# Substitutions in a minibinder against an archaeal ArsR family regulator

The target was an archaeal transcriptional regulator of the ArsR family, or possibly one domain of it.

Target sequence: MDGEELVQLLTDEYGAKILVATYRSPKSALELSQKLGIPIAACYRRIHALENVGLLECVGVERGLKGKKIKLYKSKIKQVMIYFERGNMRVKLVYENGEIKNIVYPRGQANV

The starting design was an 81-residue minibinder: SNPVVAALNAIIAAIRALFEAFLNGEMPEDEEYVVTFDFDVFLRNVFRAIFGDDDDDDVDEDAADDALLDAFDDDDDDDDD

Backbone model:
């Protein structure tokens, strides 16, 4: 996972709100959209991006209207530490399950 | 405006400023800057700010969740003209 893309996602206002709102309890995309004031399409895009980088996870379903199953999402991340120095940025992710990931991003590295 | 949103936005702004300085080669030589965000600590501080309880009572998780979501919603009321 690209450290630049990770930092950009973590500092996205919608993405950050979704992570905070799903830390204690799982929520559906609809609830997040309605409660956080995020347009539903933008909410799904952030949920998808957060899942792709492993910060958010579908943890279950609840029954909606007419028995339709609705996915519930929960944040997996307990702590983020970002270290900045002239030649390197390092992102340390501490997950709720105790897993730790370190992503080092040297300045000037081609990422695309 | 809402202190919860302001606190979150302040952390985001600090990360963005440091990230831009890093990308532009403007970080001071031989120094390291660290931003730390702990979700438990942040949310506990938010909860105390909203409820005013000092540490000694269990709080209904549904009420805490509702209060958090309300805190994020406070600044959107007059966005339209």
């Amino acid at each position: 996972m690209d450290g630049e893309e990770l930092v950009q996602l973590l500092t996205d206002e919608y993405g950050a709100k979704i992570l905070v709102a799903t830390y204690r309890s799982p929520k559906s995309a609809l609830e997040l959209s309605q409660k956080l004031g995020i347009p539903i399409a933008a909410c799904y895009r952030r949920i998808h991006a957060l899942e792709n980088v492993g910060l958010l996870e579908c943890v279950g379903v609840e029954r909606g209207l007419k028995g339709k199953k609705i996915k519930l999402y929960k944040s997996k991340i307990k702590q983020v530490m970002i270290y900045f120095e002239r030649g390197n940025m390092r992102v340390k992710l501490v997950y709720e399950n105790g897993e730790i990931k370190n992503i080092v991003y040297p300045r000037g590295q081609a990422n695309v | 405006s809402n202190p919860v949103v302001a606190a979150l936005n302040a952390i985001i702004a600090a990360i963005r400023a440091l990230f831009e300085a890093f990308l532009n080669g403007e970080m001071p030589e031989d120094e390291e800057y660290v931003v730390t965000f702990d979700f438990d600590v942040f949310l506990r501080n938010v909860f105390r700010a909203i409820f005013g309880d000092d540490d000694d009572d269990d709080v209904d998780e549904d009420a805490a969740d509702d209060a958090l979501l309300d805190a994020f919603d406070d600044d959107d009321d007059d966005d339209d003209d």

The site combined a helical face of the target, running from Glu4 to Leu36, with a strand region from Lys78 to Arg90 and nearby loops. The binder met it with three helices and a strand.

All structures and outcomes here were computed rather than measured, with each change judged from a model of the complex. Every step applied substitutions to the best design so far, called the incumbent.

## 1. F22Y and L43V

The variant's predicted binding paralleled the incumbent's. In the binder's first helix, Tyr22 stayed against target Phe84 and Met89 and added hydrogen bonds to the Tyr105 and Pro106 backbone. In the second helix, the shorter Val43 no longer reached target Val20. The effects may have cancelled, or both may have been small. Neither substitution was kept.

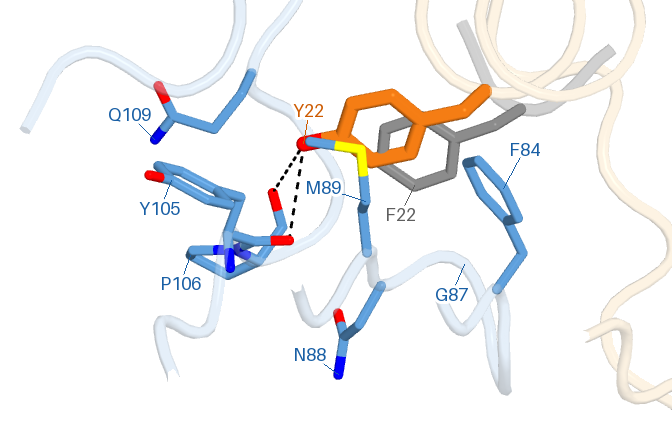
F22Y, old side chain in gray and new in orange, with target Phe84, Met89, Tyr105 and Pro106 in blue. Only one of the repeated predictions is pictured each time, with dashes for its possible hydrogen bonds; the text follows the consensus of the predictions, so the two can differ.

## 2. I15L, F37N and D40A

These substitutions severely hindered predicted binding, and the complex could not be modelled reliably. Binder Ile15 had touched target Thr11 and Ile82, Phe37 had paired its backbone with target Val80, and Asp40 had bonded to target Tyr23 and Lys78. With three parts of the interface altered together, none could be singled out.

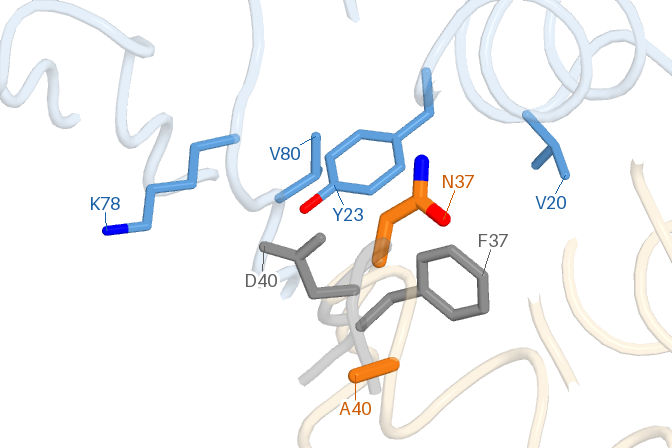
F37N and D40A with target Val20, Tyr23, Lys78 and Val80.

## 3. Y33V and F72Y

With this pair, predicted binding went down. Binder Val33 lost the backbone hydrogen bond that Tyr33 had made with target Phe84. In the third helix, Tyr72 retained target Leu36 but lost Lys17 and Val20, perhaps because its hydroxyl suited that largely nonpolar patch poorly.

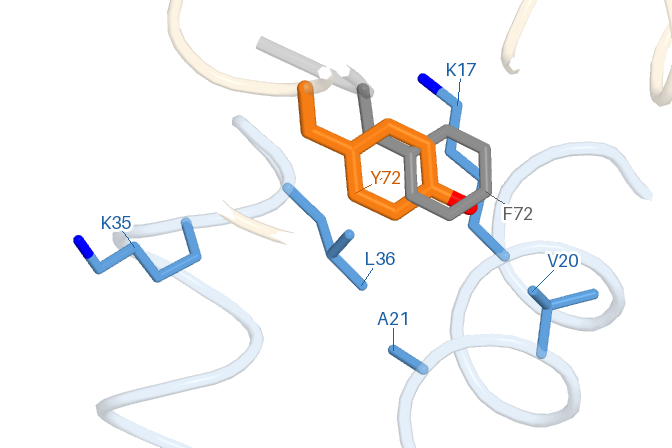
F72Y with target Lys17, Val20 and Leu36.

## 4. M27Q and E29Y

This variant underperformed the incumbent in the prediction. Both positions lay in the loop before the binder's strand. Met27 had rested against target Phe84, Glu85 and Arg86, whereas polar Gln27 only grazed Gly87 and Arg107. Binder Tyr29 gave up a salt bridge to target Arg86 and found no lasting partner. Either loss could have mattered.

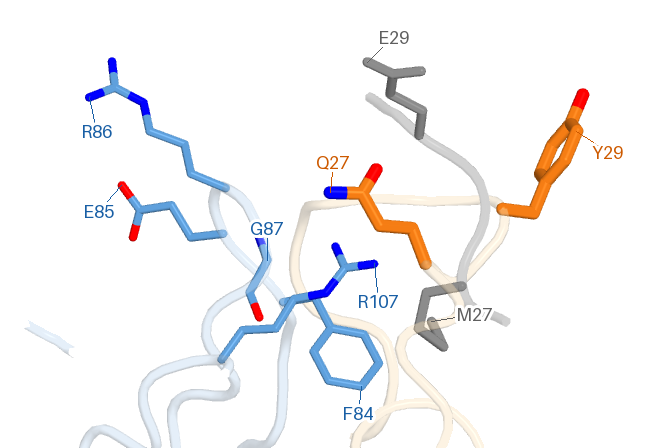
M27Q and E29Y with target Phe84, Glu85 and Arg86.

## 5. F19N, E32D and Y33F

For this binder, the trio hindered predicted binding. Binder Phe19 had spanned target Glu4, Val7, Phe84 and Met89, but small, polar Asn19 reached only Val7, a plausible cause of the decline. Binder Asp32 remained near the like charge of target Glu85, while Phe33 preserved the backbone bond to target Phe84.

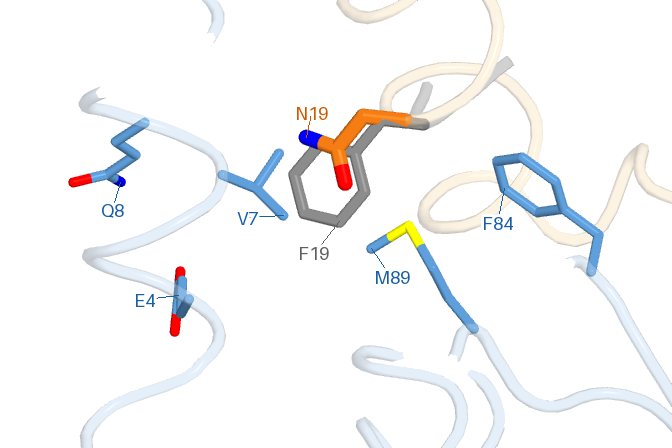
F19N with target Glu4, Val7, Phe84 and Met89.

## 6. I12L and M27L

Predicted binding went up with these substitutions. In the first helix, binder Ile12 had touched only target Thr11, whereas Leu12, which branches farther from the backbone, also reached Glu13 and Ala16. Binder Leu27 left target Arg86 but maintained nonpolar contact with Phe84. The wider reach of Leu12 may have helped, though it was not tested alone. Both were carried forward in the new incumbent.

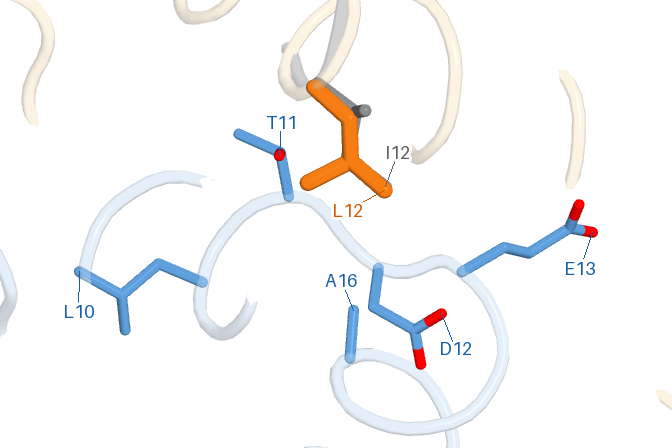
I12L with target Thr11, Glu13 and Ala16.

## 7. F39D and D66Y

The variant fell far below the incumbent in predicted binding. Binder Phe39 had nestled among target Leu19, Val20, Tyr23, Ile77 and Lys78, with a backbone bond to the last. Asp39 exchanged all of this for a salt bridge to target Arg24, and the binder shifted. Binder position 66 made little contact before or after, so putting a charge in place of the ring at 39 was the likelier cause.

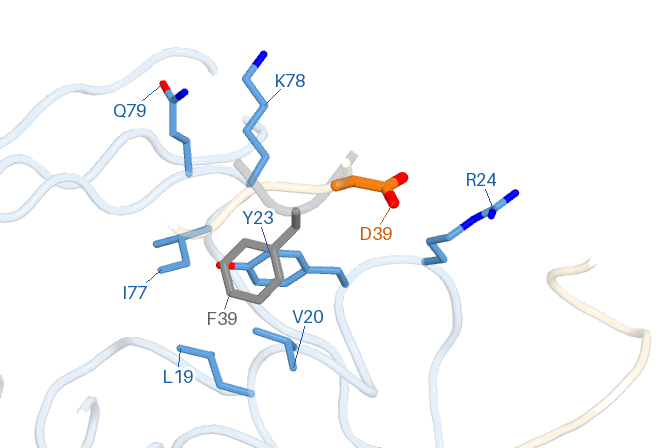
F39D with target Leu19, Val20, Tyr23, Arg24, Ile77 and Lys78.

## 8. E32R, L43I and F72L

Together, these helped predicted binding. Binder Arg32 turned a repulsion from target Glu85 into a salt bridge, although it lay near target Arg90. Binder Ile43 held the same target partners as leucine: Val20, Tyr23 and Arg24. Binder Leu72 stayed against target Val20 and Leu36 and formed a backbone hydrogen bond with Lys17. Charge relief and a better nonpolar fit could both have contributed. All three entered the incumbent.

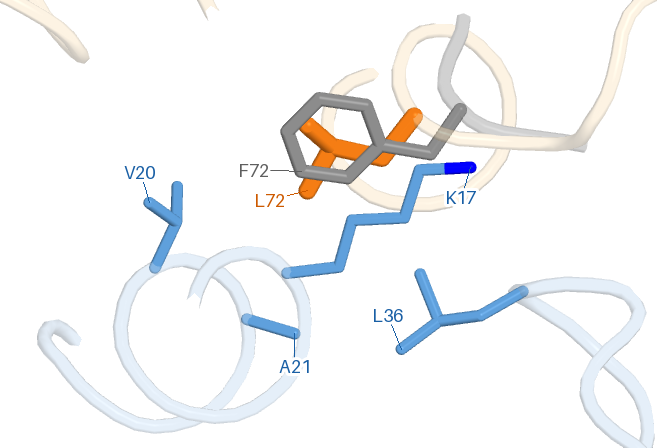
F72L with target Lys17, Val20, Ala21 and Leu36.

## 9. L8F, D73G and D74Q

With these applied, predicted binding declined. The larger binder Phe8 touched target Lys17 as well as Ala16, while binder Val5 lost its hold on Lys17, suggesting competition for space. Just beyond the third helix, Gly73 had only a faint contact with target Leu36, where aspartate had rested, and Gln74 engaged nothing consistently. The contacts did not reveal which mattered most.

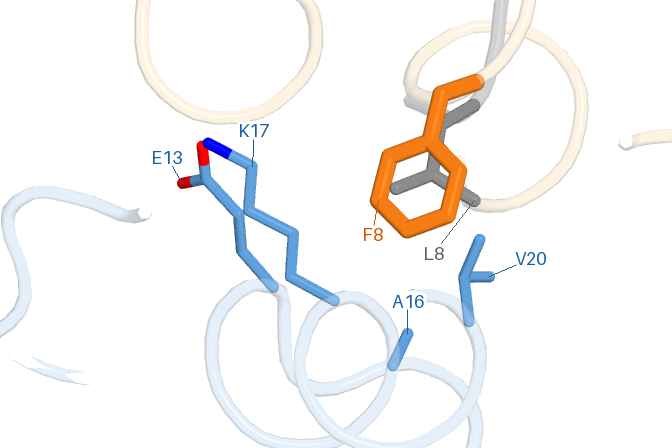
L8F with target Glu13, Ala16, Lys17 and Val20.

## 10. A10S, D65Y and L72F

The variant's predicted binding trailed the incumbent's. Binder Tyr65 found hydrogen bonds to the target backbone between Val20 and Arg24, but surrendered aspartate's bonds to Ser25 and Lys27. Binder Leu69 also lost target Lys27 and Lys35. Restoring Phe72 preserved that position's contacts, and Ser10 stayed off the interface. The new bonds may not have made up for the loosened grip on the lysines.

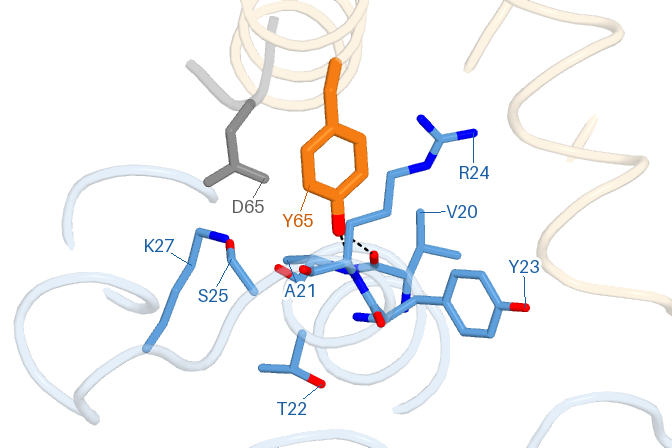
D65Y with target Val20, Arg24, Ser25 and Lys27.

## 11. E29R, R32L and F47M

These substitutions were predicted to be about neutral for binding. Binder Leu32 lost the salt bridge to target Glu85 but still lay against it and Tyr83. Binder Arg29 approached the like charge of target Arg86, and Met47 took over phenylalanine's contact with target Arg24. The bridge at 32 thus appeared dispensable, and removing the acid may have been what mattered there. The incumbent stayed.

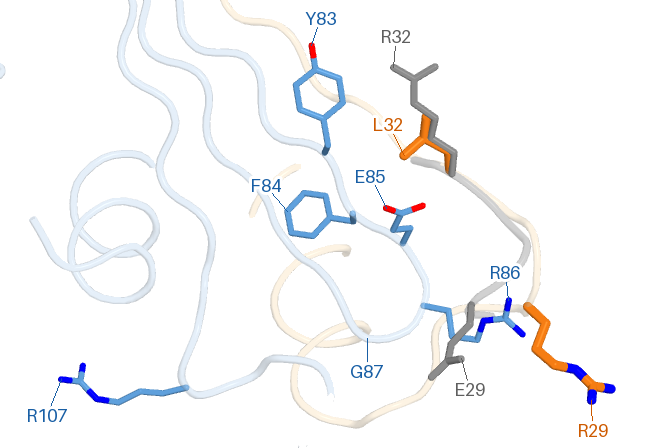
R32L and E29R with target Tyr83, Glu85 and Arg86.

## 12. F22Y and F37Y

Predicted binding stayed flat when both rings gained a hydroxyl. Binder Tyr22 again bonded to the backbone of target Tyr105 and Pro106. Binder Tyr37 maintained strand pairing with target Val80 but lost Val20. Tyrosine seemed tolerated at both positions without evident benefit, and neither was adopted.

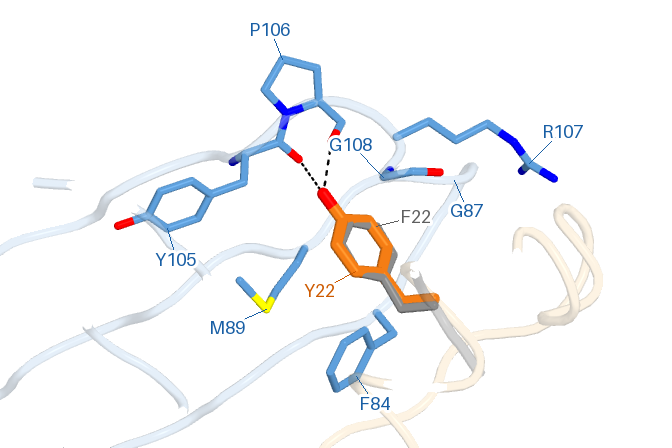
F22Y with target Phe84, Met89, Tyr105 and Pro106.

## 13. D38E, F42L and L68Q

This variant was predicted to bind far worse than the incumbent, and no dependable placement on the target emerged. Binder Asp38 had hydrogen-bonded to target Gln79, while Phe42 and Leu68 had converged on target Val20 from separate helices. Shrinking one and making the other polar may have undone that hydrophobic cluster, although the longer Glu38 could also have contributed.

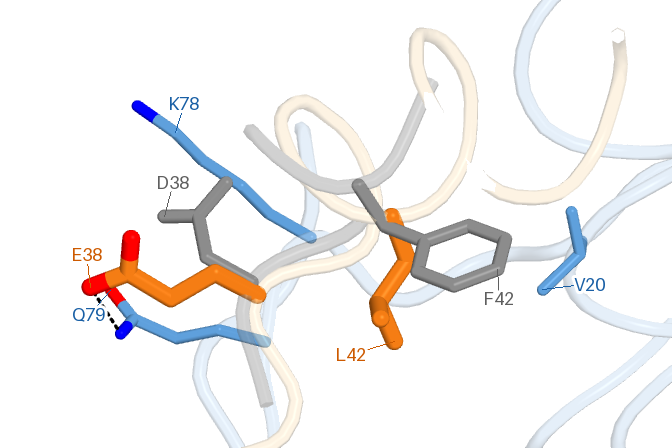
D38E and F42L with target Val20, Lys78 and Gln79.

## 14. L18Y and L72N

The pair sharply hindered predicted binding. Binder Tyr18 still touched target Phe84, as leucine had. Asn72, however, lost target Val20, Leu36 and the bond with Lys17, and binder Asp66 lost its salt bridge to target Lys35. A polar amide probably could not replace leucine on this patch, though added bulk at 18 was not ruled out.

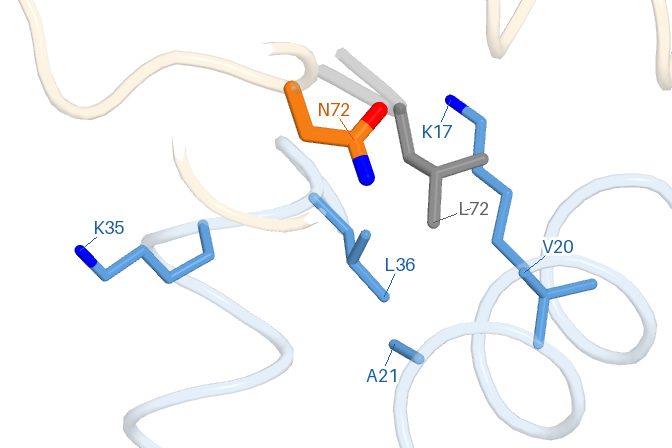
L72N with target Lys17, Val20, Lys35 and Leu36.

## 15. L8R, R32D and L68E

With these three charge changes, predicted binding dropped steeply and the binder shifted. Its Arg8 left target Ala16 for a salt bridge to Glu13, beside the like charge of Lys17. Asp32 returned an acid to the vicinity of target Glu85, and Glu68 abandoned target Val20. Both polar replacements of binder Leu68 had now accompanied large losses, suggesting a need for a nonpolar side chain, though neither was isolated.

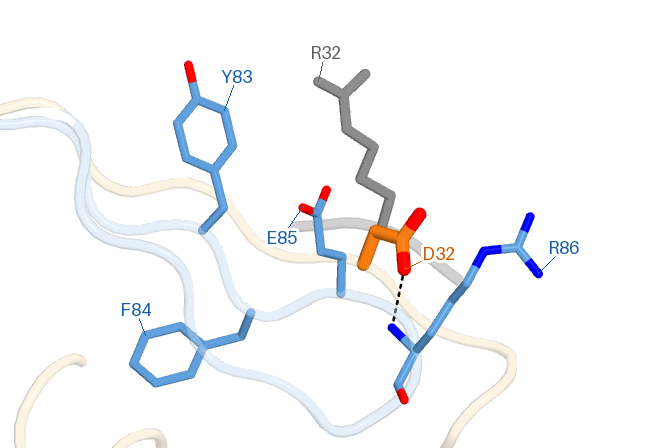
R32D with target Tyr83, Glu85 and Arg86.

## 16. F42I and I43V

The variant underperformed the incumbent in modelled binding. Binder Ile42 still reached target Val20, with less surface than a ring offers, while Val43 again fell short of it. Since Val43 had been tolerated in step 1, the loss of Phe42, or the trimming of both neighbours together, was the more plausible explanation.

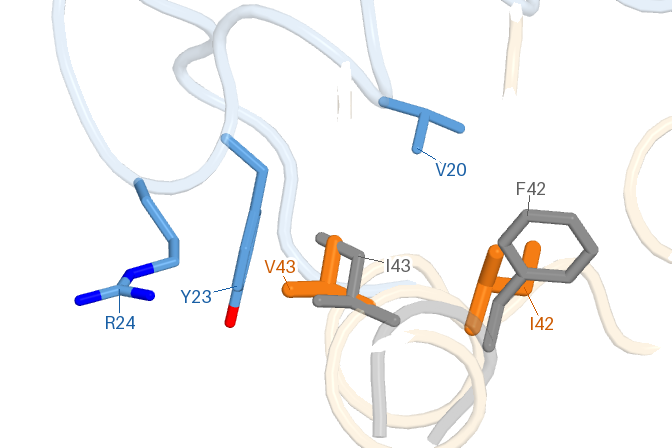
I43V and F42I with target Val20, Tyr23 and Arg24.

## 17. F19M and D65P

These substitutions hindered predicted binding. Binder Met19 retained target Val7 and Met89 but missed Glu4 and Phe84, so a flexible nonpolar chain only partly replaced the ring. Binder Pro65, lacking a carboxylate, lost the bonds to target Ser25 and Lys27. Both positions had featured in earlier declines, and either could have been responsible.

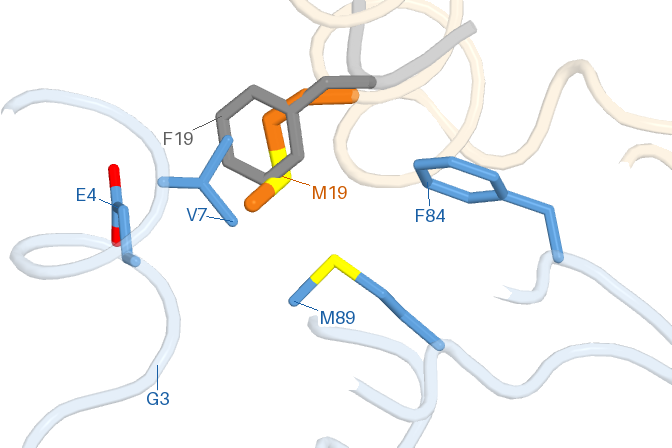
F19M with target Glu4, Val7, Phe84 and Met89.

## 18. L12M, L23E and D70T

Predicted binding held level with this set. Binder Met12 covered the same target residues as leucine, plus Asp12. Binder Glu23 replaced a marginal contact with a hydrogen bond to the backbone of target Gly108, and position 70 remained unengaged. The interface seemed to accommodate these changes, but none was carried forward.

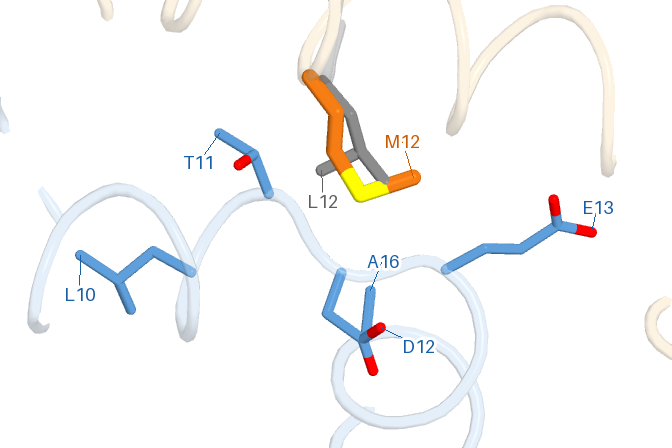
L12M with target Thr11, Asp12, Glu13 and Ala16.

## 19. V5T and L69D

The variant's predicted binding fell below the incumbent's. Binder Asp69 formed salt bridges with target Lys27 and Lys35 but lost leucine's contacts with Ala21 and Leu36. Binder Thr5 only brushed target Lys17, against which valine had rested. Exposed salt bridges compete with water and may not have repaid the lost nonpolar contact.

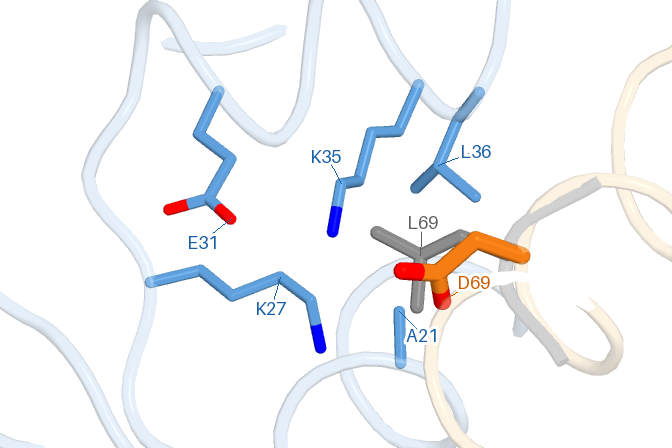
L69D with target Ala21, Lys27, Lys35 and Leu36.

## The final design and what the predictions favored

The best design was the incumbent from step 8, carrying I12L, M27L, E32R, L43I and F72L. It was predicted to bind far better than the start, with a confidently modelled interface.

Final sequence: SNPVVAALNAILAAIRALFEAFLNGELPEDERYVVTFDFDVFIRNVFRAIFGDDDDDDVDEDAADDALLDALDDDDDDDDD

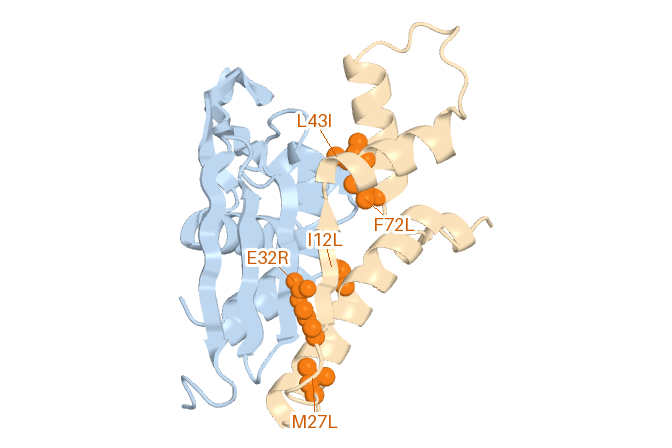
The final complex, with the target in pale blue, the binder in pale orange and side chains that differ from the start as orange spheres.

Because substitutions always came in groups, preferences at single positions remained inferences. The predictions favored a binder strand, residues 33 to 37, paired through its backbone with target Phe84, Ile82 and Val80, and flanked by two hydrophobic clusters.

Around target Val20 and Tyr23, they favored aromatic rings at binder 39 and 42, isoleucine at 43 and leucine at 68, with leucines at 69 and 72 extending to target Leu36. Around target Val7, Phe84 and Met89, they favored phenylalanine at binder 19, either phenylalanine or tyrosine at 22, and a nonpolar residue at 27. Leucine or methionine suited binder 12, beside target Thr11 and Ala16.

At the edges, the predictions favored aspartate at binder 65, facing target Ser25 and Lys27, and a non-acidic residue such as arginine or leucine at 32, near target Glu85. They disfavored shrinking the rings at 19, 39 and 42, and placing polar or charged side chains in either cluster, even where these gained a salt bridge.